Shaping a nanobody against an ABC transporter

The target was a sequence from an ABC transporter of Proteiniborus ethanoligenes, possibly a single domain of the protein.

Target sequence: MRQDAILFEDTLRNNITMYQDVPDEKVISILSKVGLDSYANHDSLDMLILEGGTNLSGGEKRRVTLARSCLYS

Starting nanobody: QVQLVESGGGLVQPGGSLRLSCAASGFTISNKLMGWYRQAPGKQRELVARFFNGRATRYADSVKGRFTISGDNAKNTVYLQMNSLKPEDTAVYYCNAIVLDLARGEILGDYWGQGTQVTVSS

Computed backbone of the complex, before any changes:
């Protein structure tokens, strides 16, 4: 079930930061870096991601996961 | 071996209360994303509440103000206190643990319990 749980039902912010205290401006910067410019704004950080990322395209899911990795590398 | 074992389900009248327990073994619940999900017959499983490092981080809108998620690190157990129960709360309730690798930005594990039945009926 690892692939089904790579995104969990919570905000875009929490899916990227994994509940760590990260400034919103850094999250937004990383979203732009991974090619998710349309989500790289404060309003989108509170957007709800459904369980398993079912409300995102496969490419969007992959880029959100990449944002997570970029934040912690 | 990782195990999550739910208990505390049962039959209760509308307006009643139940407390579910999820005992974890094979890992400690600290620094894990712990959660309760539920699945009613013919419906998709839905998140009820999520818990991280001593704090409830999310509740489903339908349970806000009625349900409280909590944890006890010493007992390695997560709880769901369910008050003011309604027939709509009837479901199998599952405990979930998501194990994180913050150094790599990855999810190492996604573990589920067997579920405990909650039935709210007059």

Residues are numbered sequentially along each chain, without an antibody numbering scheme. All structures and effects on binding were computational predictions, and none was measured.

The starting nanobody sat mainly on target loops. Its Leu33 (CDR1) packed on the target's Phe8 and Tyr19, while Phe52 and Thr57 (CDR2) also met Tyr19. Arg50 (CDR2) lay against Phe8 and formed a salt bridge with the target's Glu51. From the framework, Tyr37 hydrogen-bonded to Glu51 and Leu47 touched Glu9. In CDR3, Leu100 and Leu102 rested on the target's Met18, Leu102 also reached Gln20, and Ile107 covered Ile6.

Each design changed the nanobody and was compared with the parent, the best design up to that point.

Design 1. L33Y with D101L was expected to lower affinity for the target. The binder's Leu33 had packed on the target's Phe8 and Tyr19, while Asp101 in CDR3 only grazed Met18. The variant had no reliable pose, so the cost could not be traced to either the added phenol ring or the lost charge.

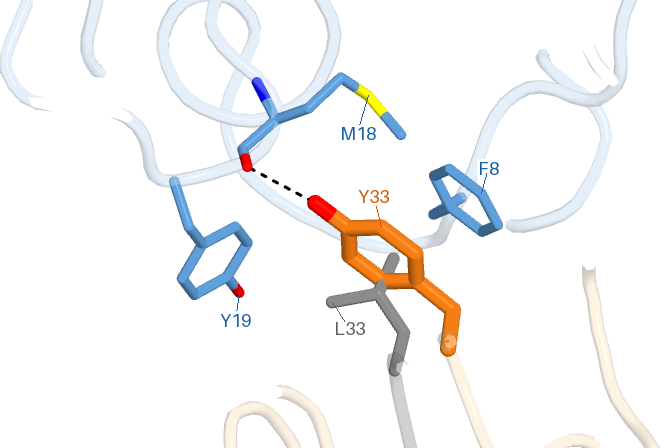
L33Y is shown near the target's Phe8, Met18 and Tyr19, with the old side chain gray, the new one orange and target residues blue. These views use one predicted model apiece and draw its polar contacts as dashes; only those that persist from model to model count as bonds in the text.

Design 2. Per the model, I107N with L108Y probably did not alter affinity. The first change put a polar amide where isoleucine had covered the target's greasy Ile6, and the second replaced a CDR3 residue with no steady contact. The model could not place this variant confidently, making the tie hard to interpret. The parent stayed.

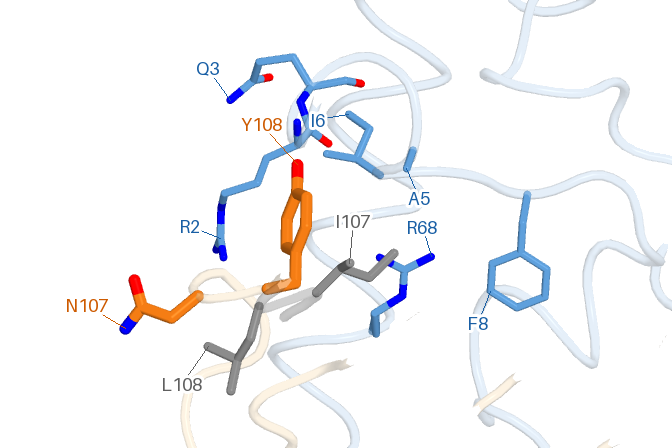
I107N and L108Y are laid onto the parent's pose near the target's Ile6, Phe8 and Arg68.

Design 3. With L108Y alone, the nanobody was predicted to bind about as well as its parent. Neither leucine nor tyrosine held a lasting contact with the target, so the ring had little to contribute. This variant did have a pose, hinting that I107N lay behind the previous uncertainty.

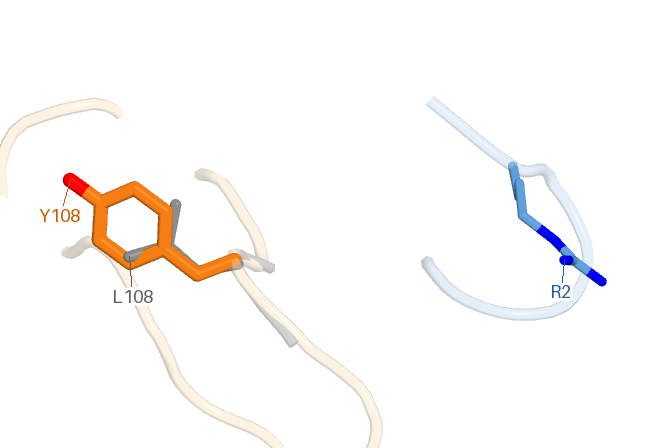
L108Y is shown with the target's Arg2.

Design 4. The model suggested that I107W left affinity about where it was. Tryptophan packed on the target's Ile6, as isoleucine had. There was apparently room for a large ring, but it found no new partner, and the change was not kept.

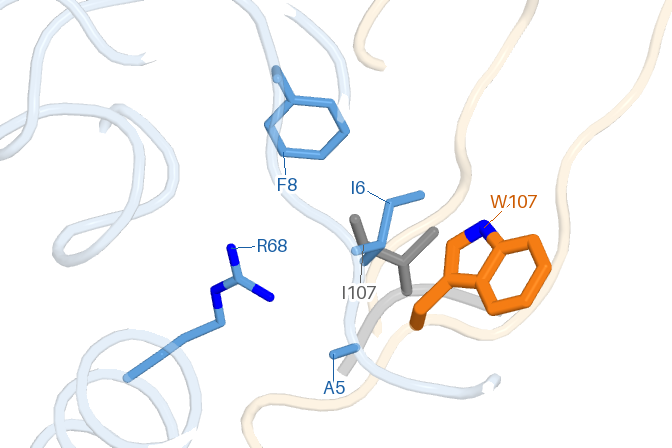
I107W is shown near the target's Ala5, Ile6, Phe8 and Arg68.

Design 5. F52W was expected to leave affinity essentially intact. Both rings packed on the target's Tyr19, suggesting that phenylalanine already supplied the flat surface this contact could use. The parent kept Phe52.

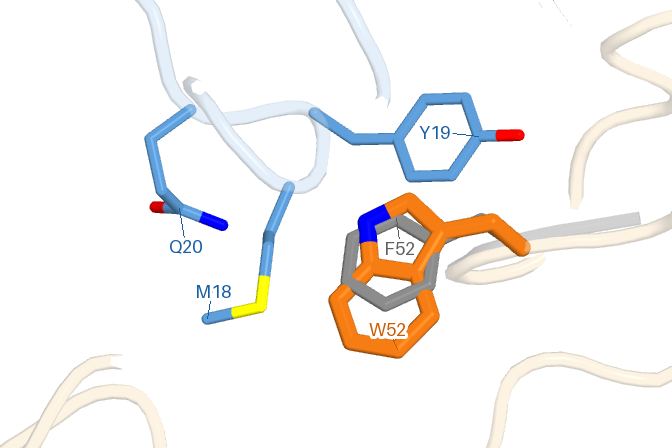
F52W is shown beside the target's Met18, Tyr19 and Gln20.

Design 6. Per the model, R50Y with F52N probably lowered affinity. Tyrosine lacked the positive charge with which Arg50 had paired with the target's Glu51, and asparagine lacked the ring that had met Tyr19. Either loss could have mattered, but no dependable pose emerged to clarify things.

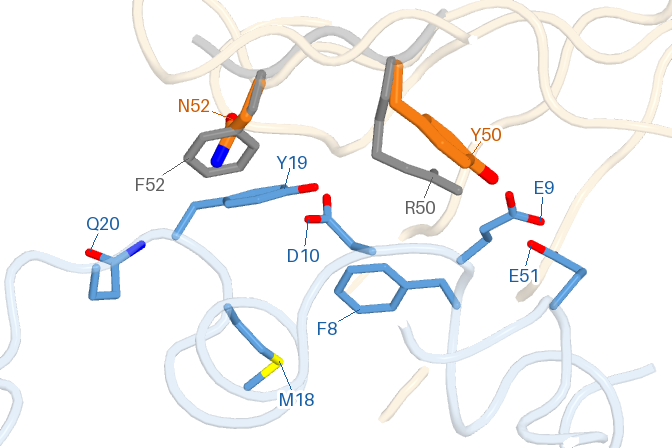
R50Y and F52N are laid onto the parent's pose near the target's Phe8, Tyr19 and Glu51.

Design 7. The L100F variant was predicted to be a stronger binder, and became the parent. Phenylalanine kept leucine's contact with the target's Met18, and the binder's Thr57 gained a hydrogen bond to Tyr19. Aromatic rings pack well against methionine's flexible, sulfur-containing side chain, which may explain the gain.

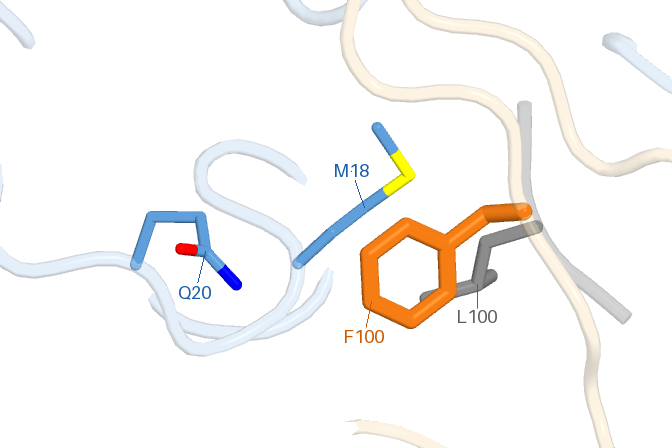
L100F is shown beside the target's Met18 and Gln20.

Design 8. The model suggested that L102F with R104V raised affinity, and both were carried forward. In this parent, Leu102 touched the target's Gln20 and Tyr72; phenylalanine reached Met18 as well, bridging a loop and a helix. Arg104 in CDR3 had made no steady contact, whereas valine brushed Ser69, Tyr72 and Ser73. Elsewhere, the binder's Arg58 gained a salt bridge to Glu9 and Thr57 lost its hydrogen bond. The ring's wider coverage plausibly helped, though this design could not separate the two changes.

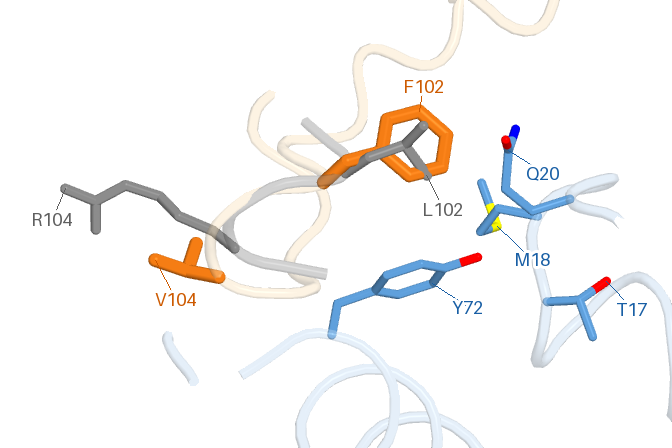
L102F and R104V are shown with the target's Thr17, Met18, Gln20 and Tyr72.

Design 9. F52D with I98L was expected to lower affinity sharply. Phe52 had packed on the target's Tyr19, and Ile98 in CDR3 on Phe8. The variant could not be placed with confidence. Swapping a ring for a small charged group was the more drastic change, but leucine's different branching could also have contributed.

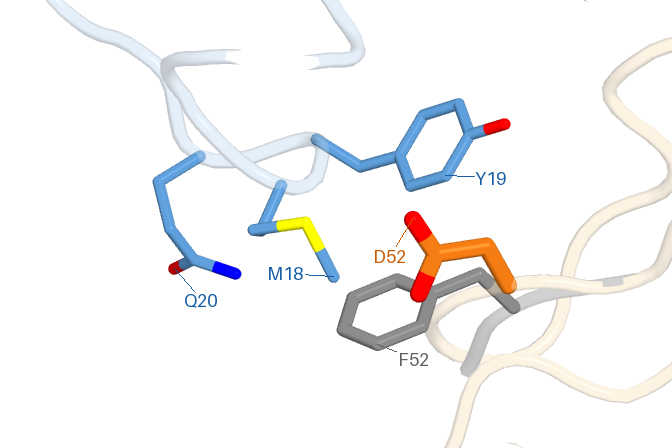
F52D is laid onto the parent's pose beside the target's Met18, Tyr19 and Gln20.

Design 10. Per the model, R50N with F52D probably weakened binding greatly. Arg50 had packed on the target's Phe8, hydrogen-bonded to the backbone of Glu9 and paired with Glu51, a lot to ask of short, neutral asparagine. Aspartate again removed the ring facing Tyr19. No trustworthy pose remained, and either change, or both, could have been responsible.

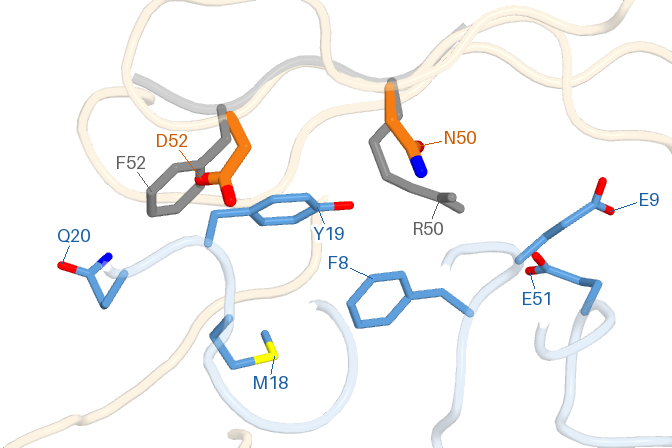
R50N and F52D are laid onto the parent's pose near the target's Phe8, Glu9, Tyr19 and Glu51.

Design 11. With I98M and F102V, the nanobody was predicted to be a weaker binder. Methionine preserved isoleucine's packing on the target's Phe8. Valine kept Gln20 and Tyr72 but lost Met18. The binder's Ile107 picked up Met18 and Thr57 regained its hydrogen bond to Tyr19, apparently without making up the difference.

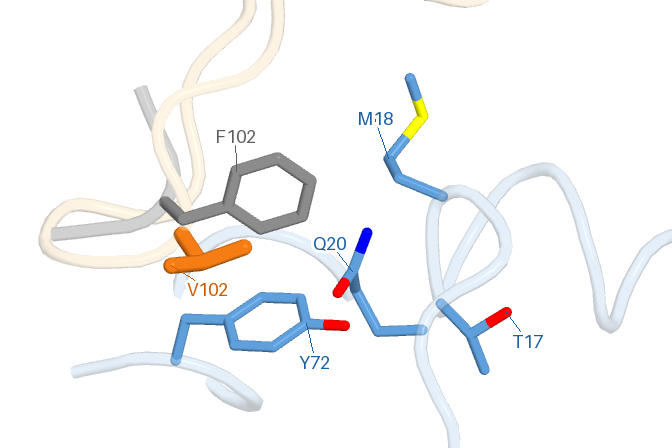
F102V is shown with the target's Thr17, Met18, Gln20 and Tyr72.

Design 12. The model suggested that L33W with F52Y left affinity higher than before, making this the new parent. Tryptophan kept leucine's contacts with the target's Phe8 and Tyr19 and extended to Met18. Tyrosine retained the packing on Tyr19 and added a hydrogen bond to Gln20, which phenylalanine could not offer. In CDR3, Gly105 gained a backbone-to-backbone hydrogen bond with the target's Ser69, and Asp110 settled against Ile6. Both changes added to existing contacts, and either could have driven the gain.

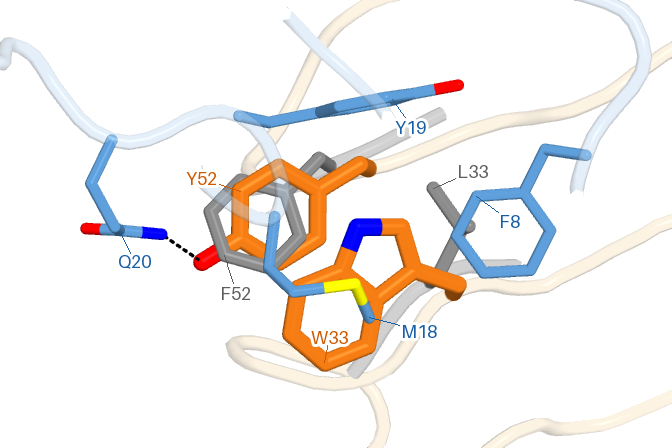
L33W and F52Y are shown with the target's Phe8, Met18, Tyr19 and Gln20.

Design 13. N53K with D110K was expected to leave affinity roughly unchanged, and the parent stayed. Position 53 in CDR2 had no steady contact before or after. Lys110 still packed on the target's Ile6, and added a hydrogen bond to Leu7's backbone and a salt bridge to Glu51. The binder's Trp33 and Leu47 also gained hydrogen bonds, to Met18 and Glu9 respectively. However, Arg50 and Arg58 lost their salt bridges and Phe102 slipped off Met18, so gains and losses may have cancelled.

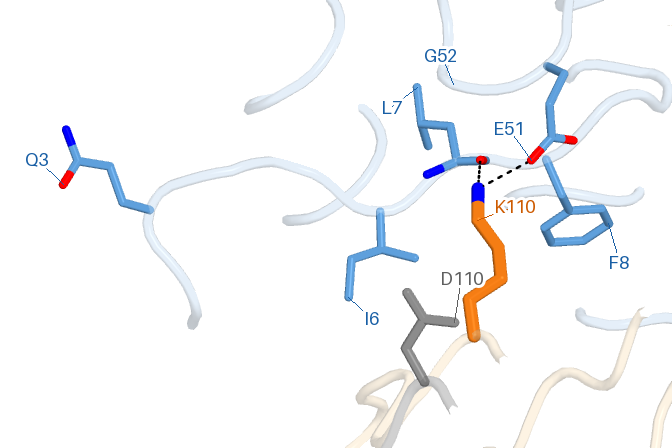
D110K is shown near the target's Ile6, Leu7, Phe8 and Glu51.

Design 14. Per the model, F102V alone probably caused a large drop in affinity. Valine still touched the target's Gln20 and Tyr72 but fell short of Met18, and the binder's Gly105 lost its backbone-to-backbone bond with Ser69. This isolated the value of Phe102, whose ring may both cover Met18 and hold CDR3 against the helix.

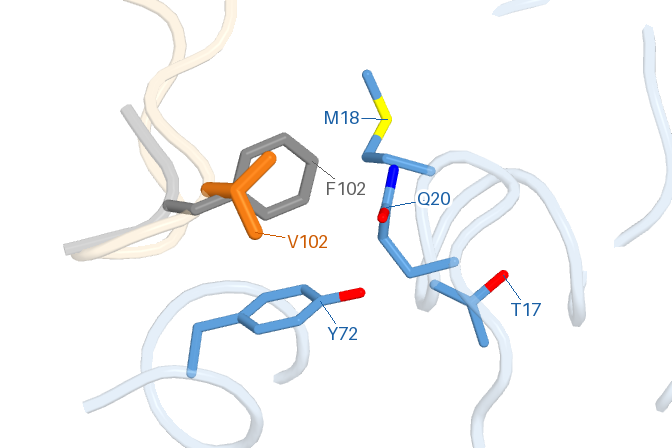
F102V is shown beside the target's Met18, Gln20 and Tyr72.

Design 15. The variant with W33L and V104R, both returns to starting residues, was predicted to bind more weakly. Leucine held the target's Phe8 and Tyr19 but gave up Met18, and arginine lost valine's light touch on Ser69 and Ser73. The binder's Leu47 gained packing on Glu9, while Arg58's salt bridge and Gly105's backbone-to-backbone bond disappeared. At least one of Trp33 and Val104 therefore seemed to be helping.

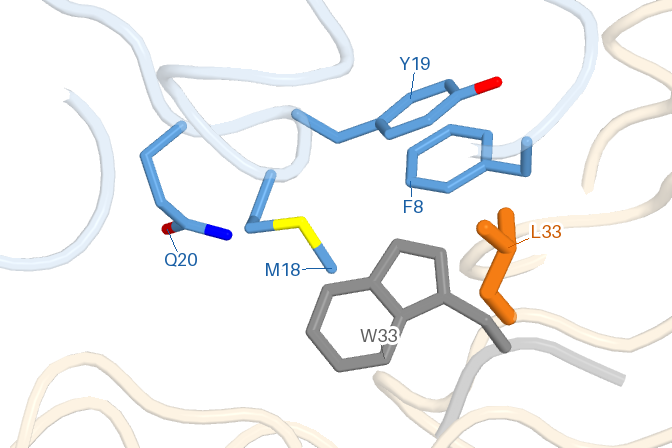
W33L is shown with the target's Phe8, Met18, Tyr19 and Gln20.

Design 16. The model suggested that F102Y with G105S left affinity far lower than before. Phe102 had spanned the target's Met18, Gln20 and Tyr72, and Gly105 had bonded to Ser69 through its backbone. Tyrosine's hydroxyl might have fitted poorly, or serine might have obstructed the close approach that glycine allows. Without a credible pose, both remained guesses.

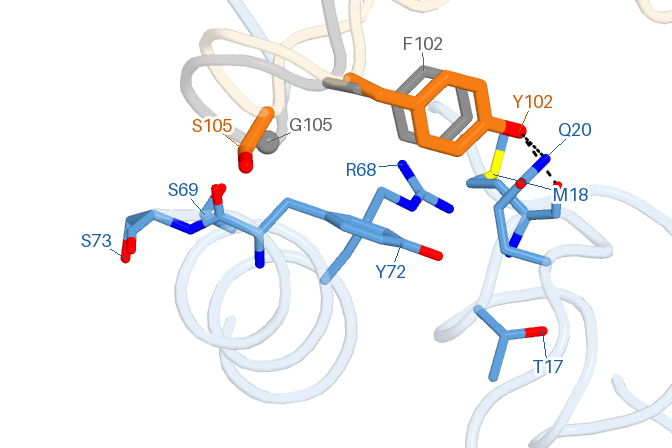
F102Y and G105S are laid near the target's Met18, Gln20, Ser69 and Tyr72.

Design 17. D110K alone was expected to leave affinity about the same, and was not adopted. The contacts shifted just as in design 13, so N53K had not been needed for that rearrangement. Lys110 reached the target's Leu7 and Glu51, while the binder's Arg50 lost Glu51, Arg58 lost its bridge to Glu9 and Phe102 lost Met18. The new salt bridge seemed merely to replace an existing one.

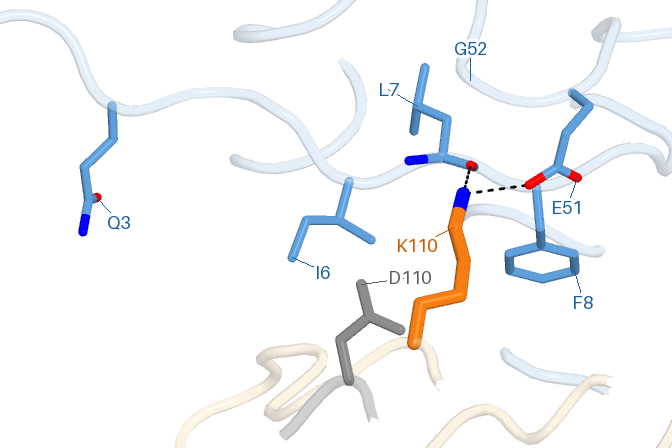
D110K is shown with the target's Gln3, Ile6, Leu7 and Glu51.

Design 18. Per the model, R58E with F102I probably lowered affinity steeply. Arg58 in CDR2 had paired with the target's Glu9, and glutamate put a like charge there instead. Isoleucine, like valine, kept Gln20 and Tyr72 but missed Met18, and the binder's Gly105 again lost its backbone-to-backbone bond with Ser69. Repulsion and reduced packing could both have contributed.

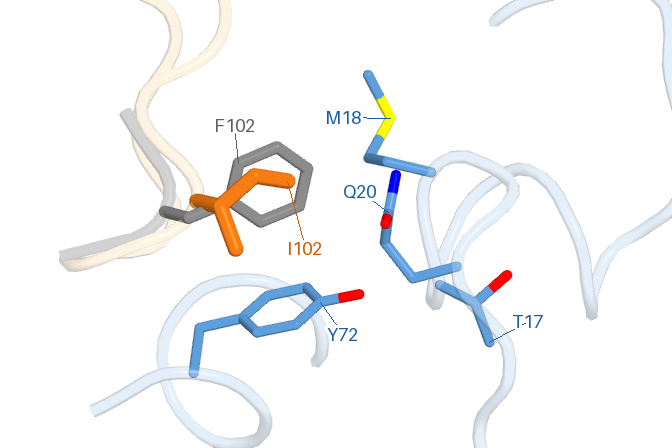
F102I is shown with the target's Thr17, Met18, Gln20 and Tyr72.

The best overall was design 12, carrying L33W, F52Y, L100F, L102F and R104V. It had a confidently modelled interface and was predicted to bind far better than the start.

Final nanobody: QVQLVESGGGLVQPGGSLRLSCAASGFTISNKWMGWYRQAPGKQRELVARFYNGRATRYADSVKGRFTISGDNAKNTVYLQMNSLKPEDTAVYYCNAIVFDFAVGEILGDYWGQGTQVTVSS

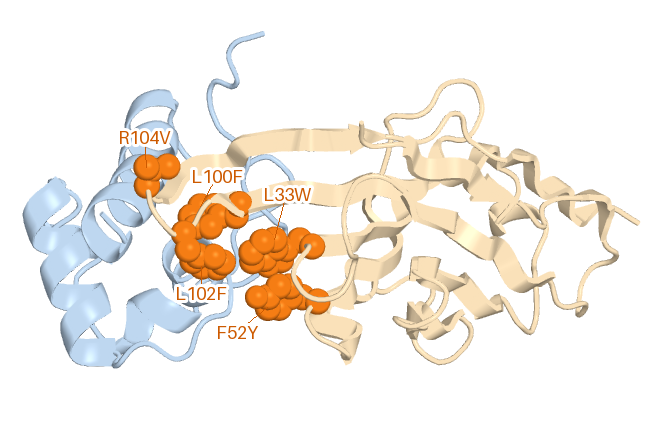
The final complex is shown with the target pale blue, the binder pale orange and side chains that differ from the start as orange spheres.

For this target, the predictions favored aromatic side chains gathered around its Met18 and Tyr19. The clearest evidence was for the binder's Phe100, which ended up against Met18, Arg68 and Tyr72, and Phe102, which spanned Met18, Gln20 and Tyr72. Trp33, Tyr52 and Val104 belonged to favorable pairs of changes, so their individual shares were less certain.

Around that core, the favored design kept Arg50 and Tyr37 facing the target's Glu51, Arg58 facing Glu9, hydrophobic Ile98 and Ile107 over the Ile6 and Phe8 patch, and Gly105 close to Ser69. The predictions argued against shrinking Phe102 to valine. From paired changes only, they also cautioned against small polar residues at 52, losing Arg50, an acid at 58, isoleucine at 102, and tyrosine at 102 combined with serine at 105. Extra bulk at 107 or 108 and lysine at 110 brought no predicted benefit.